# Substitutions in a nanobody against a Staphylococcus pathogenicity island protein

The target is a pathogenicity island protein from Staphylococcus: MNQQKLEILTLISYQLRKSVNDQYESYEHTVTENGKETTYQVNREQHLEEVMKWATQQLKNNFEIGE

The starting binder is a nanobody, numbered sequentially rather than by an antibody scheme: QVQLVESGGGLVQPGGSLRLSCVASGFNRLLRGFFYAGWFRQAPGKEREGLSRIISYGGDTTSYSDSVKGRFTISRDNAKNTVYLQMNSLKPEDTAVYYCARTNDVFASLGNMDYWGQGTQVTVSS

Predicted starting complex, target first:
């Protein structure tokens, strides 16, 4: 496994572990559209769903996992 | 332990330039290339102001506040684990303590950085 792929897996692992450990009632999320950043609050279920979506997308983008 | 150390501050005349450096240590080396970093400043009696951010995931994305756009440039050097702020055309109103901040958290907002430096003073005066 090359260095770049190992770094991506390490980032995914970091974010997954942080999401398990950070047990808050709400989380701030930021979205950027047309150069404008908007911050909004999500509950834990919504936060975990976004983390899982993000992690899956990183695997798809960097490891050529077909879907 | 992650530590951020700013340097490059000092006294400069209006119209002058300074380059600030933010050296990070204690990061997992496998996360070195994937970070959000930002520069902030705070003048006495004022709220901390976000100036610039660099998002380094597979390529660099930068943004700037209106107050510094066109005058300040954020950049990075991966090999040195360093983020820079090039400040040109400095004005007296740029006088402040400048802080760098960093996170590996992909879901961090601009205000939710995990690690902060101690700050470096920039004074713009005749």
């Amino acid at each position: 496994m090359n260095q770049q792929k190992l770094e991506i897996l390490t980032l995914i692992s970091y974010q997954l572990r942080k999401s398990v450990n950070d047990q808050y009632e709400s989380y701030e999320h930021t979205v950027t559209e047309n150069g404008k950043e908007t911050t909004y609050q999500v509950n834990r279920e919504q936060h975990l769903e976004e983390v899982m979506k993000w992690a899956t997308q990183q695997l798809k983008n960097n490891f050529e996992i077909g879907e | 332990q992650v530590q951020l150390v700013e340097s490059g501050g000092g006294l400069v005349q209006p119209g002058g330039s300074l380059r600030l450096s933010c050296v990070a240590s204690g990061f997992n080396r496998l996360l070195r290339g994937f970070f959000y970093a930002g520069w902030f400043r705070q003048a006495p009696g004022k709220e901390r102001e976000g100036l610039s951010r660099i998002i380094s995931y597979g390529g660099d994305t930068t943004s700037y506040s209106d107050s510094v756009k066109g005058r300040f440039t954020i950049s990075r050097d991966n090999a040195k684990n360093t983020v820079y702020l090039q400040m040109n055309s400095l004005k007296p109103e740029d006088t402040a303590v400048y802080y760098c901040a960093r996170t590996n958290d992909v879901f961090a907002s601009l205000g939710n950085m995990d690690y902060w430096g101690q700050g470096t003073q920039v004074t713009v005066s005749s």

Every structure and outcome here is a computed prediction, not a laboratory measurement.

## Mutant 1

Problem: If p.Phe34Tyr is made in the starting binder, does predicted binding suffer?

Solution: No, it is predicted to hold steady. In CDR1, either ring rests against target Glu7, Ile8 and Leu11, so the added hydroxyl seems to contribute little. The starting binder remains the parent, meaning the best design so far.

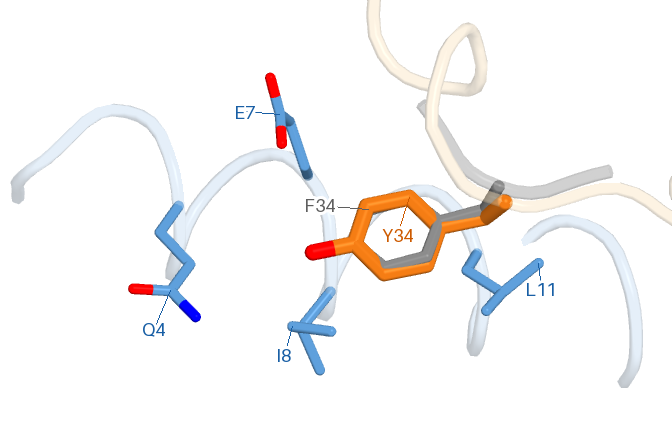
The p.Phe34Tyr substitution, with the old side chain gray, the new one orange, and target Gln4, Glu7, Ile8 and Leu11 blue. Only one of the repeated predictions is pictured each time, with dashes for its possible hydrogen bonds; the description keeps to bonds found in a majority of the models.

## Mutant 2

Problem: Sort p.Asp105Glu by predicted binding: stronger, weaker or unchanged.

Solution: Weaker, in the prediction. The parent's Asp105, in CDR3, hydrogen-bonds to target Gln15 and lies against Lys18, whereas the mutant cannot be placed reliably on the target. Glutamate keeps the charge but adds a methylene, which may push the carboxylate out of position. The parent stays.

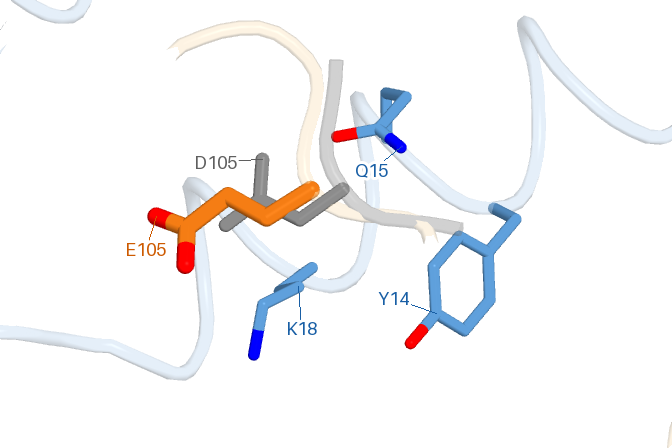
The p.Asp105Glu substitution beside target Tyr14, Gln15 and Lys18.

## Mutant 3

Problem: Say whether p.Arg53Met/p.Asn104Ser/p.Val106Ile/p.Phe107Tyr affects modelled binding.

Solution: It seems to: modelled binding weakens greatly. In the parent, CDR2 Arg53 forms a salt bridge with target Glu37. In CDR3, Asn104 touches target Tyr14, Val106 meets target Leu11, Gln15 and Trp54, and Phe107 sits among target residues including His29, Val51 and Trp54. The mutant's placement is uncertain. Losing the charge or burying a hydroxyl could be costly, but neither is tested alone. The parent stays.

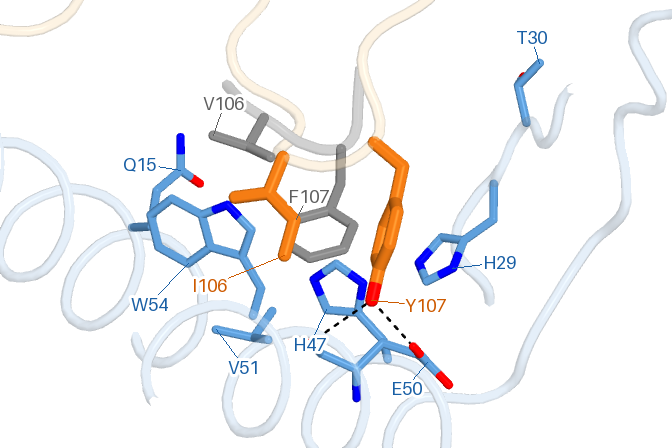
The p.Phe107Tyr/p.Val106Ile substitutions near target Gln15, His29, Val51 and Trp54.

## Mutant 4

Problem: A colleague expects p.Leu31Asn to bind more poorly than the parent. Does the prediction agree?

Solution: Yes, predicted binding is poorer. Leu31 in CDR1 nestles against target Thr10, Leu11 and Tyr14, and with asparagine no dependable complex emerges. A small polar amide probably covers this largely nonpolar helix face badly. Leucine is kept.

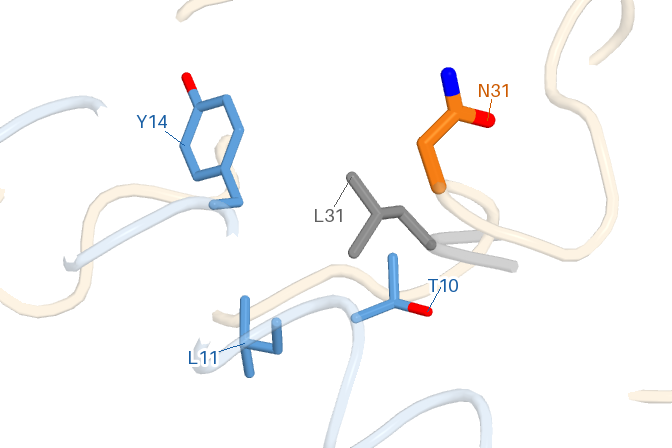
The p.Leu31Asn substitution beside target Thr10, Leu11 and Tyr14.

## Mutant 5

Problem: Could p.Asp105Phe give the binder a tighter predicted hold?

Solution: Yes, a tighter hold is predicted. Phenylalanine gives up aspartate's hydrogen bond to target Gln15, still touches Lys18, and reaches His29 and His47. Nearby, the backbone of binder Asn104 now bonds to target Gln15, and binder Val106 leans on that same residue. Binder Phe107 leaves target Gln15 and His47 and gains a backbone-to-backbone hydrogen bond with target Thr30. The new ring plausibly fills space beside the histidines and seats CDR3 along the target's strand. This mutant becomes the parent.

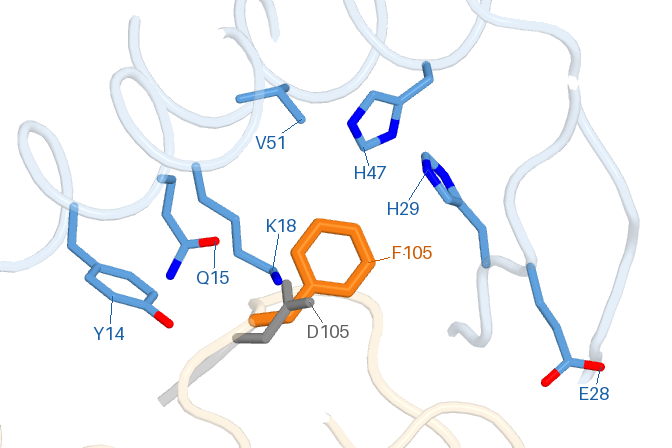
The p.Asp105Phe substitution among target Gln15, Lys18, His29 and His47.

## Mutant 6

Problem: Is p.Leu30Ser/p.Leu31Trp/p.Phe34Leu/p.Thr103Gln expected to bind more tightly or more loosely than the parent?

Solution: Much more loosely, as computed. The parent's CDR1 residues Leu30, Leu31 and Phe34 together cover target Leu6, Glu7, Thr10, Leu11 and Tyr14, while Thr103 in CDR3 makes no lasting contact. The mutant has no trustworthy bound arrangement, perhaps because resizing the CDR1 side chains spoils their fit to the helix. The parent stays.

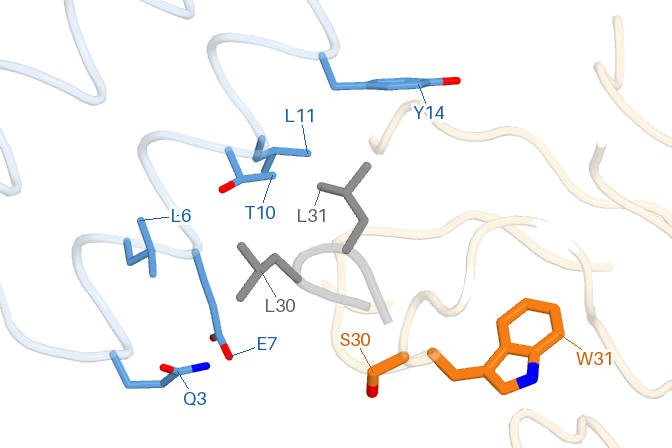
The p.Leu31Trp/p.Leu30Ser substitutions, overlaid on the parent's pose, near target Leu6, Thr10, Leu11 and Tyr14.

## Mutant 7

Problem: If p.Tyr36His/p.Asn104Asp/p.Val106Trp/p.Gly111Tyr is made, does predicted binding suffer?

Solution: Yes, it is predicted to suffer badly. In the parent, Tyr36 (CDR1) and Gly111 (CDR3) only graze target Glu37 and Glu28, respectively. Binder Asn104 and Val106 both bond to target Gln15 through their backbones, with the valine also against Trp54. The mutant's contacts cannot be trusted. Tryptophan may be too bulky for the valine's place, though any of the substitutions could contribute. None is kept.

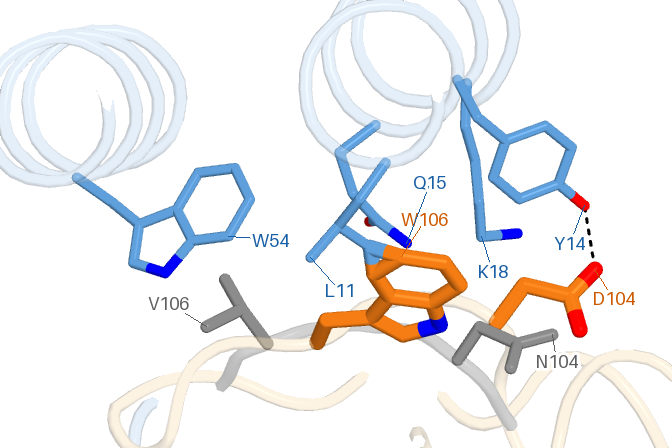
The p.Val106Trp/p.Asn104Asp substitutions near target Tyr14, Gln15 and Trp54.

## Mutant 8

Problem: Sort p.Ala108His by computed binding: stronger, weaker or unchanged.

Solution: Far weaker, by computation. Ala108 in CDR3 merely brushes target Thr30, yet histidine leaves the binder without a convincing position. So light a contact does not explain the loss, although there may be little room for a ring beside the strand. Alanine is kept.

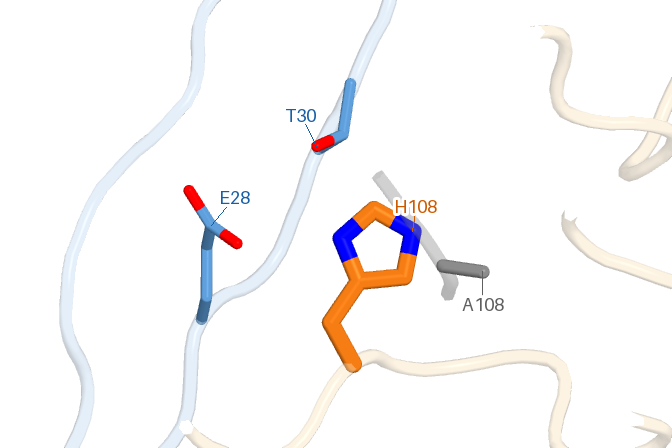
The p.Ala108His substitution beside target Glu28 and Thr30.

## Mutant 9

Problem: Say whether p.Asn104His affects predicted binding.

Solution: It seems to: predicted binding improves. Like asparagine, histidine at this CDR3 position lies against target Tyr14 and bonds through its backbone to target Gln15. The unchanged contacts do not account for the gain, though imidazole may offer the tyrosine ring a broader surface. This mutant becomes the parent.

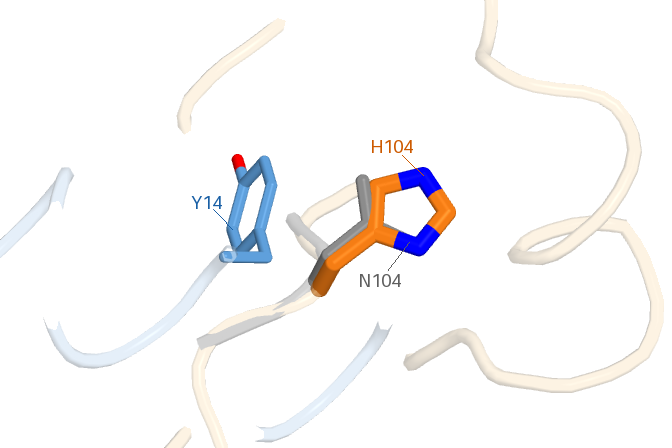
The p.Asn104His substitution beside target Tyr14.

## Mutant 10

Problem: A colleague expects p.Asn28Asp/p.Arg53His/p.Phe105Met/p.Asp114Leu to bind more poorly than the parent. Is that the prediction?

Solution: Yes, predicted binding is far poorer. The parent's Arg53 and CDR3 Asp114 form salt bridges with target Glu37 and Lys18, respectively. Its Phe105 meets target Lys18, His29 and His47, and its CDR1 Asn28 skims target Thr10. The mutant yields no reliable complex. Removing those charges along with the ring is a likely cause, but their shares are unknown. The parent stays.

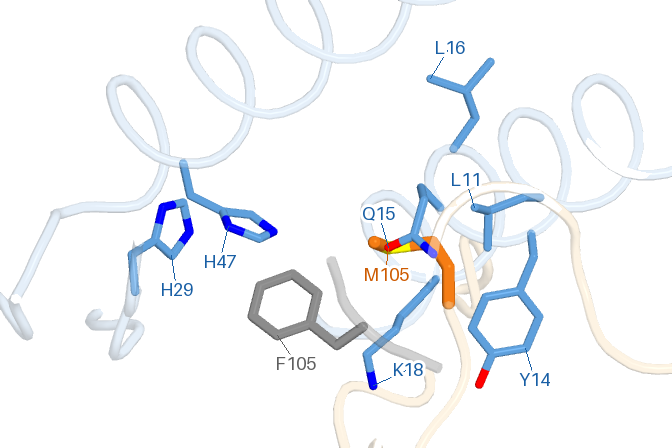
The p.Phe105Met substitution, overlaid on the parent's pose, near target Gln15, Lys18, His29 and His47.

## Mutant 11

Problem: Could p.Leu30Met/p.Phe107Lys/p.Ala108Gln/p.Gly111Tyr tighten the modelled hold?

Solution: No, the modelled hold is much looser. The parent's Phe107 lies among target His29, Val31, Glu50, Val51 and Trp54. Its Leu30 touches target Glu7 and Thr10, while its Ala108 and Gly111 make only glancing contact. Where the mutant sits is unclear. A charged lysine probably suits the ring's largely hydrophobic site poorly, and enlarging Ala108 may hurt again. The parent stays.

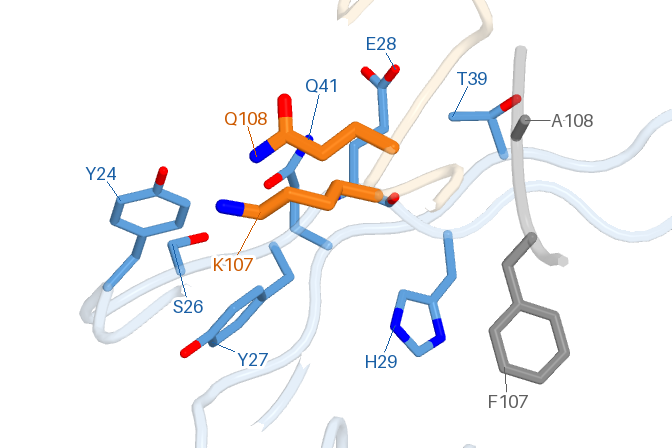
The p.Phe107Lys/p.Ala108Gln substitutions, overlaid on the parent's pose, with target Tyr24, Tyr27, Glu28 and His29.

## Mutant 12

Problem: Is p.Arg29Pro/p.Gly33Lys/p.Tyr36Gln/p.Gly111Asn expected to bind more tightly or more loosely than the parent?

Solution: More tightly, as predicted. In CDR1, Lys33 forms a salt bridge with target Glu7 where glycine has no regular partner. In CDR3, Asn111 rests on target Glu28, which glycine scarcely reaches. Binder Gln36 loses the hydrogen bond that this parent's tyrosine makes to target Glu37, and binder position 29 has no lasting contact either way. The new contacts may outweigh the lost bond, but no substitution can be credited alone. All four pass into the new parent.

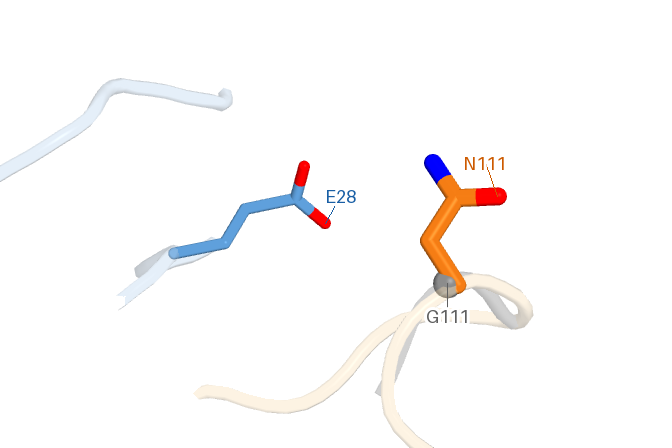
The p.Gly111Asn substitution beside target Glu28.

## Mutant 13

Problem: If p.Val106Pro is made, does computed binding suffer?

Solution: Yes, computed binding suffers severely. Proline at this CDR3 position still touches target Gln15 and Trp54, but the backbone hydrogen bond to Gln15 disappears, presumably because proline has no amide hydrogen to donate. Despite some new contacts elsewhere, binder Phe105 also loses target Lys18, and binder Phe107 loses target Val31 and Val51, suggesting a disturbed loop. Valine is kept.

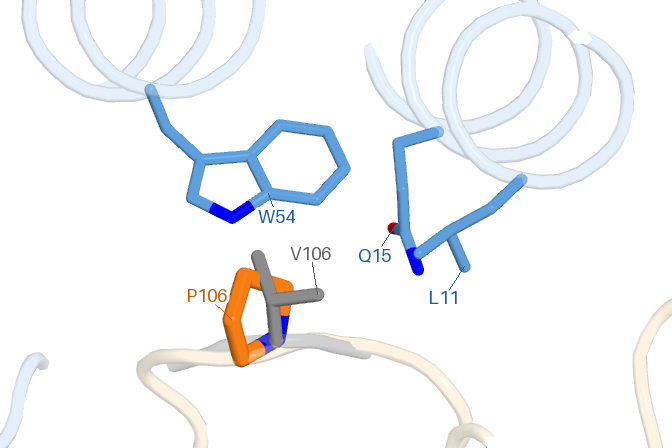
The p.Val106Pro substitution beside target Leu11, Gln15 and Trp54.

## Mutant 14

Problem: Sort p.His104Pro/p.Phe105Val/p.Ala108Leu/p.Asn112Arg by predicted binding: stronger, weaker or unchanged.

Solution: Far weaker, in the prediction. In CDR3, Pro104 keeps target Tyr14 but loses the bond to Gln15, and Val105 no longer reaches target His29 or His47. Binder Leu108 moves from target Thr30 to Lys18, while Arg112 trades a bond to the backbone of target Glu28 for contacts with Lys18, Tyr24 and Ser26. The whole binder shifts: its Arg53 switches from target Glu37 to Glu28, and its Phe107 loses the bond to target Thr30. The replacement contacts apparently fail to compensate. The parent stays.

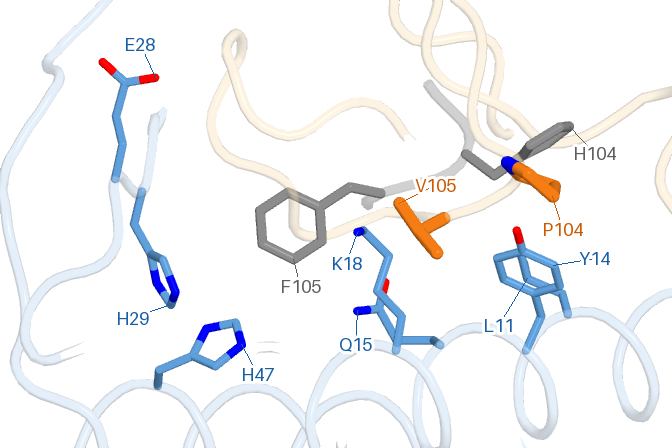
The p.Phe105Val/p.His104Pro substitutions near target Tyr14, Gln15, Lys18, His29 and His47.

## Mutant 15

Problem: Say whether p.Gln36Tyr/p.His104Phe/p.Phe105Asp/p.Asn111Gly affects modelled binding.

Solution: It seems to: modelled binding falls sharply. Binder Tyr36 regains its bond to target Glu37, but Gly111 hardly reaches target Glu28. Binder Phe104 touches target Tyr14 without the backbone bond to Gln15. Binder Asp105 bonds to target Gln15 but leaves the histidines and lies near target Asp22, where like charges probably repel. The bond between binder Phe107 and target Thr30 also goes, so much of what mutant 5 gains is undone. The parent stays.

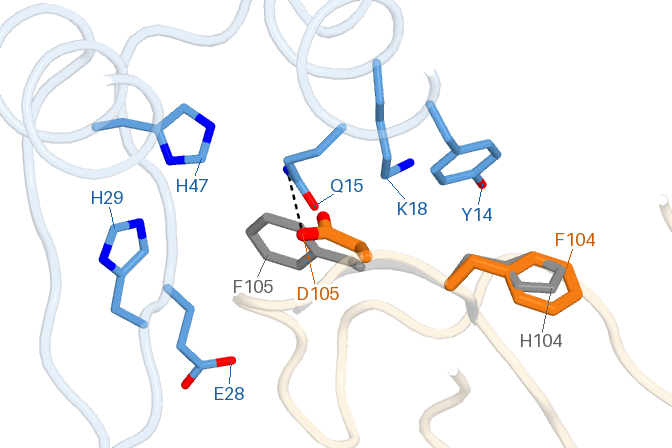
The p.Phe105Asp/p.His104Phe substitutions near target Tyr14, Gln15, Lys18, His29 and His47.

## Mutant 16

Problem: A colleague expects p.Leu31Asn/p.Arg53His/p.Ile55Phe/p.Asn112Arg to bind more poorly than the parent. Does the prediction agree?

Solution: Yes, predicted binding is much poorer. The parent's Leu31 covers target Thr10, Leu11 and Tyr14, and its Asn112 bonds to the backbone of target Glu28. In CDR2, Arg53 pairs with target Glu37, which Ile55 just grazes. No credible placement emerges for the mutant. Since p.Leu31Asn is unfavorable alone, it probably contributes, with the others perhaps deepening the loss. The parent stays.

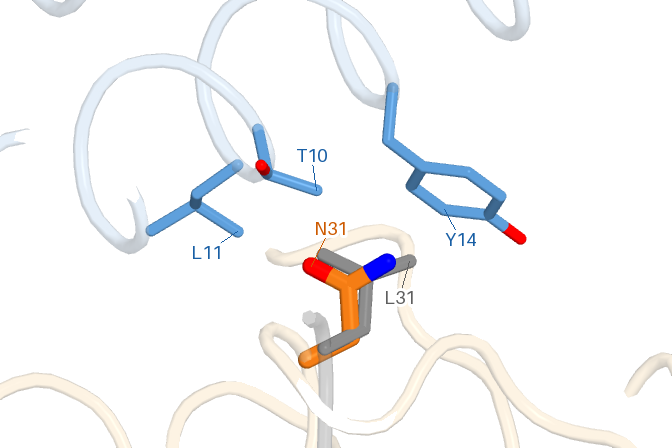
The p.Leu31Asn substitution with target Thr10, Leu11 and Tyr14.

## Mutant 17

Problem: Could p.Leu31Trp/p.Phe34Met/p.Phe105Asn/p.Ser109Tyr give a tighter predicted hold?

Solution: No, a far looser hold is predicted. The parent's Leu31 and Phe34 flank target Leu11, its Phe105 meets the target's histidines, and its CDR3 Ser109 bonds to target Glu28 while touching Thr30. The mutant's arrangement is unresolved. Lost aromatic packing and crowding by tryptophan or tyrosine are plausible causes that cannot be separated here. The parent stays.

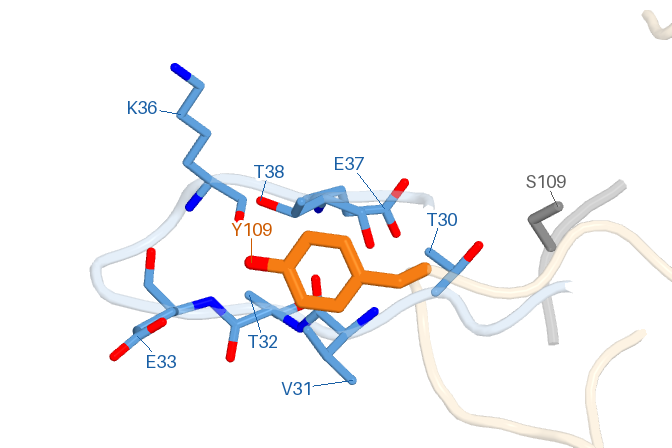
The p.Ser109Tyr substitution, overlaid on the parent's pose, near target Thr30, Val31, Thr32 and Glu37.

## The resulting design

The best design is mutant 12, predicted to bind far better than the starting nanobody. It carries p.Arg29Pro/p.Gly33Lys/p.Tyr36Gln/p.Asn104His/p.Asp105Phe/p.Gly111Asn.

Its sequence is: QVQLVESGGGLVQPGGSLRLSCVASGFNPLLRKFFQAGWFRQAPGKEREGLSRIISYGGDTTSYSDSVKGRFTISRDNAKNTVYLQMNSLKPEDTAVYYCARTHFVFASLNNMDYWGQGTQVTVSS

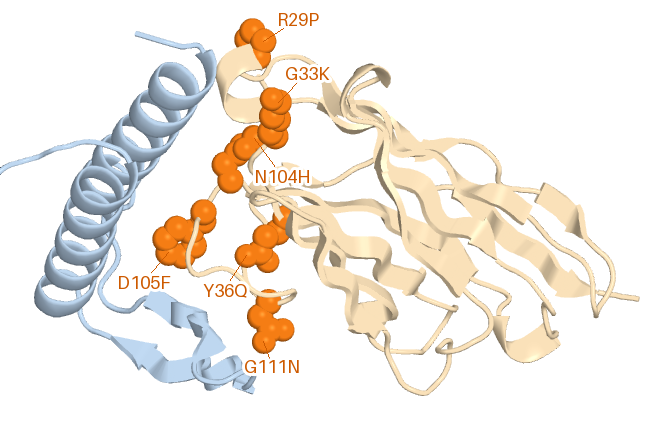
The final complex, with the target pale blue, the binder pale orange, and side chains that differ from the start as orange spheres.

## What this target wants from a binder

The predictions favor a CDR3 that spans the target's helices and strand with aromatic and hydrophobic side chains. The clearest evidence, from single substitutions, supports Phe105 against target Lys18, His29 and His47, and His104 against target Tyr14. Binder Val106 and Phe107 cover the patch around target Trp54. Backbone hydrogen bonds also appear important, linking binder positions 104 and 106 to target Gln15, and 107 to target Thr30.

In CDR1, the predictions favor nonpolar Leu30, Leu31 and Phe34 along the target helix, with tyrosine tolerated at 34. Around this core, binder Lys33, Arg53 and Asp114 pair with target Glu7, Glu37 and Lys18, respectively. The binder's small polar Ser109, Asn111 and Asn112 gather at target Glu28, and its Tyr115 bonds to target Tyr14. None of these surrounding contacts is tested alone.

The predictions disfavor binder asparagine at 31, an acid at 105, proline at 106 and histidine at 108, where small alanine is the safer choice. Replacing Arg53 or Phe107 also looks risky, although that evidence comes only from combined substitutions.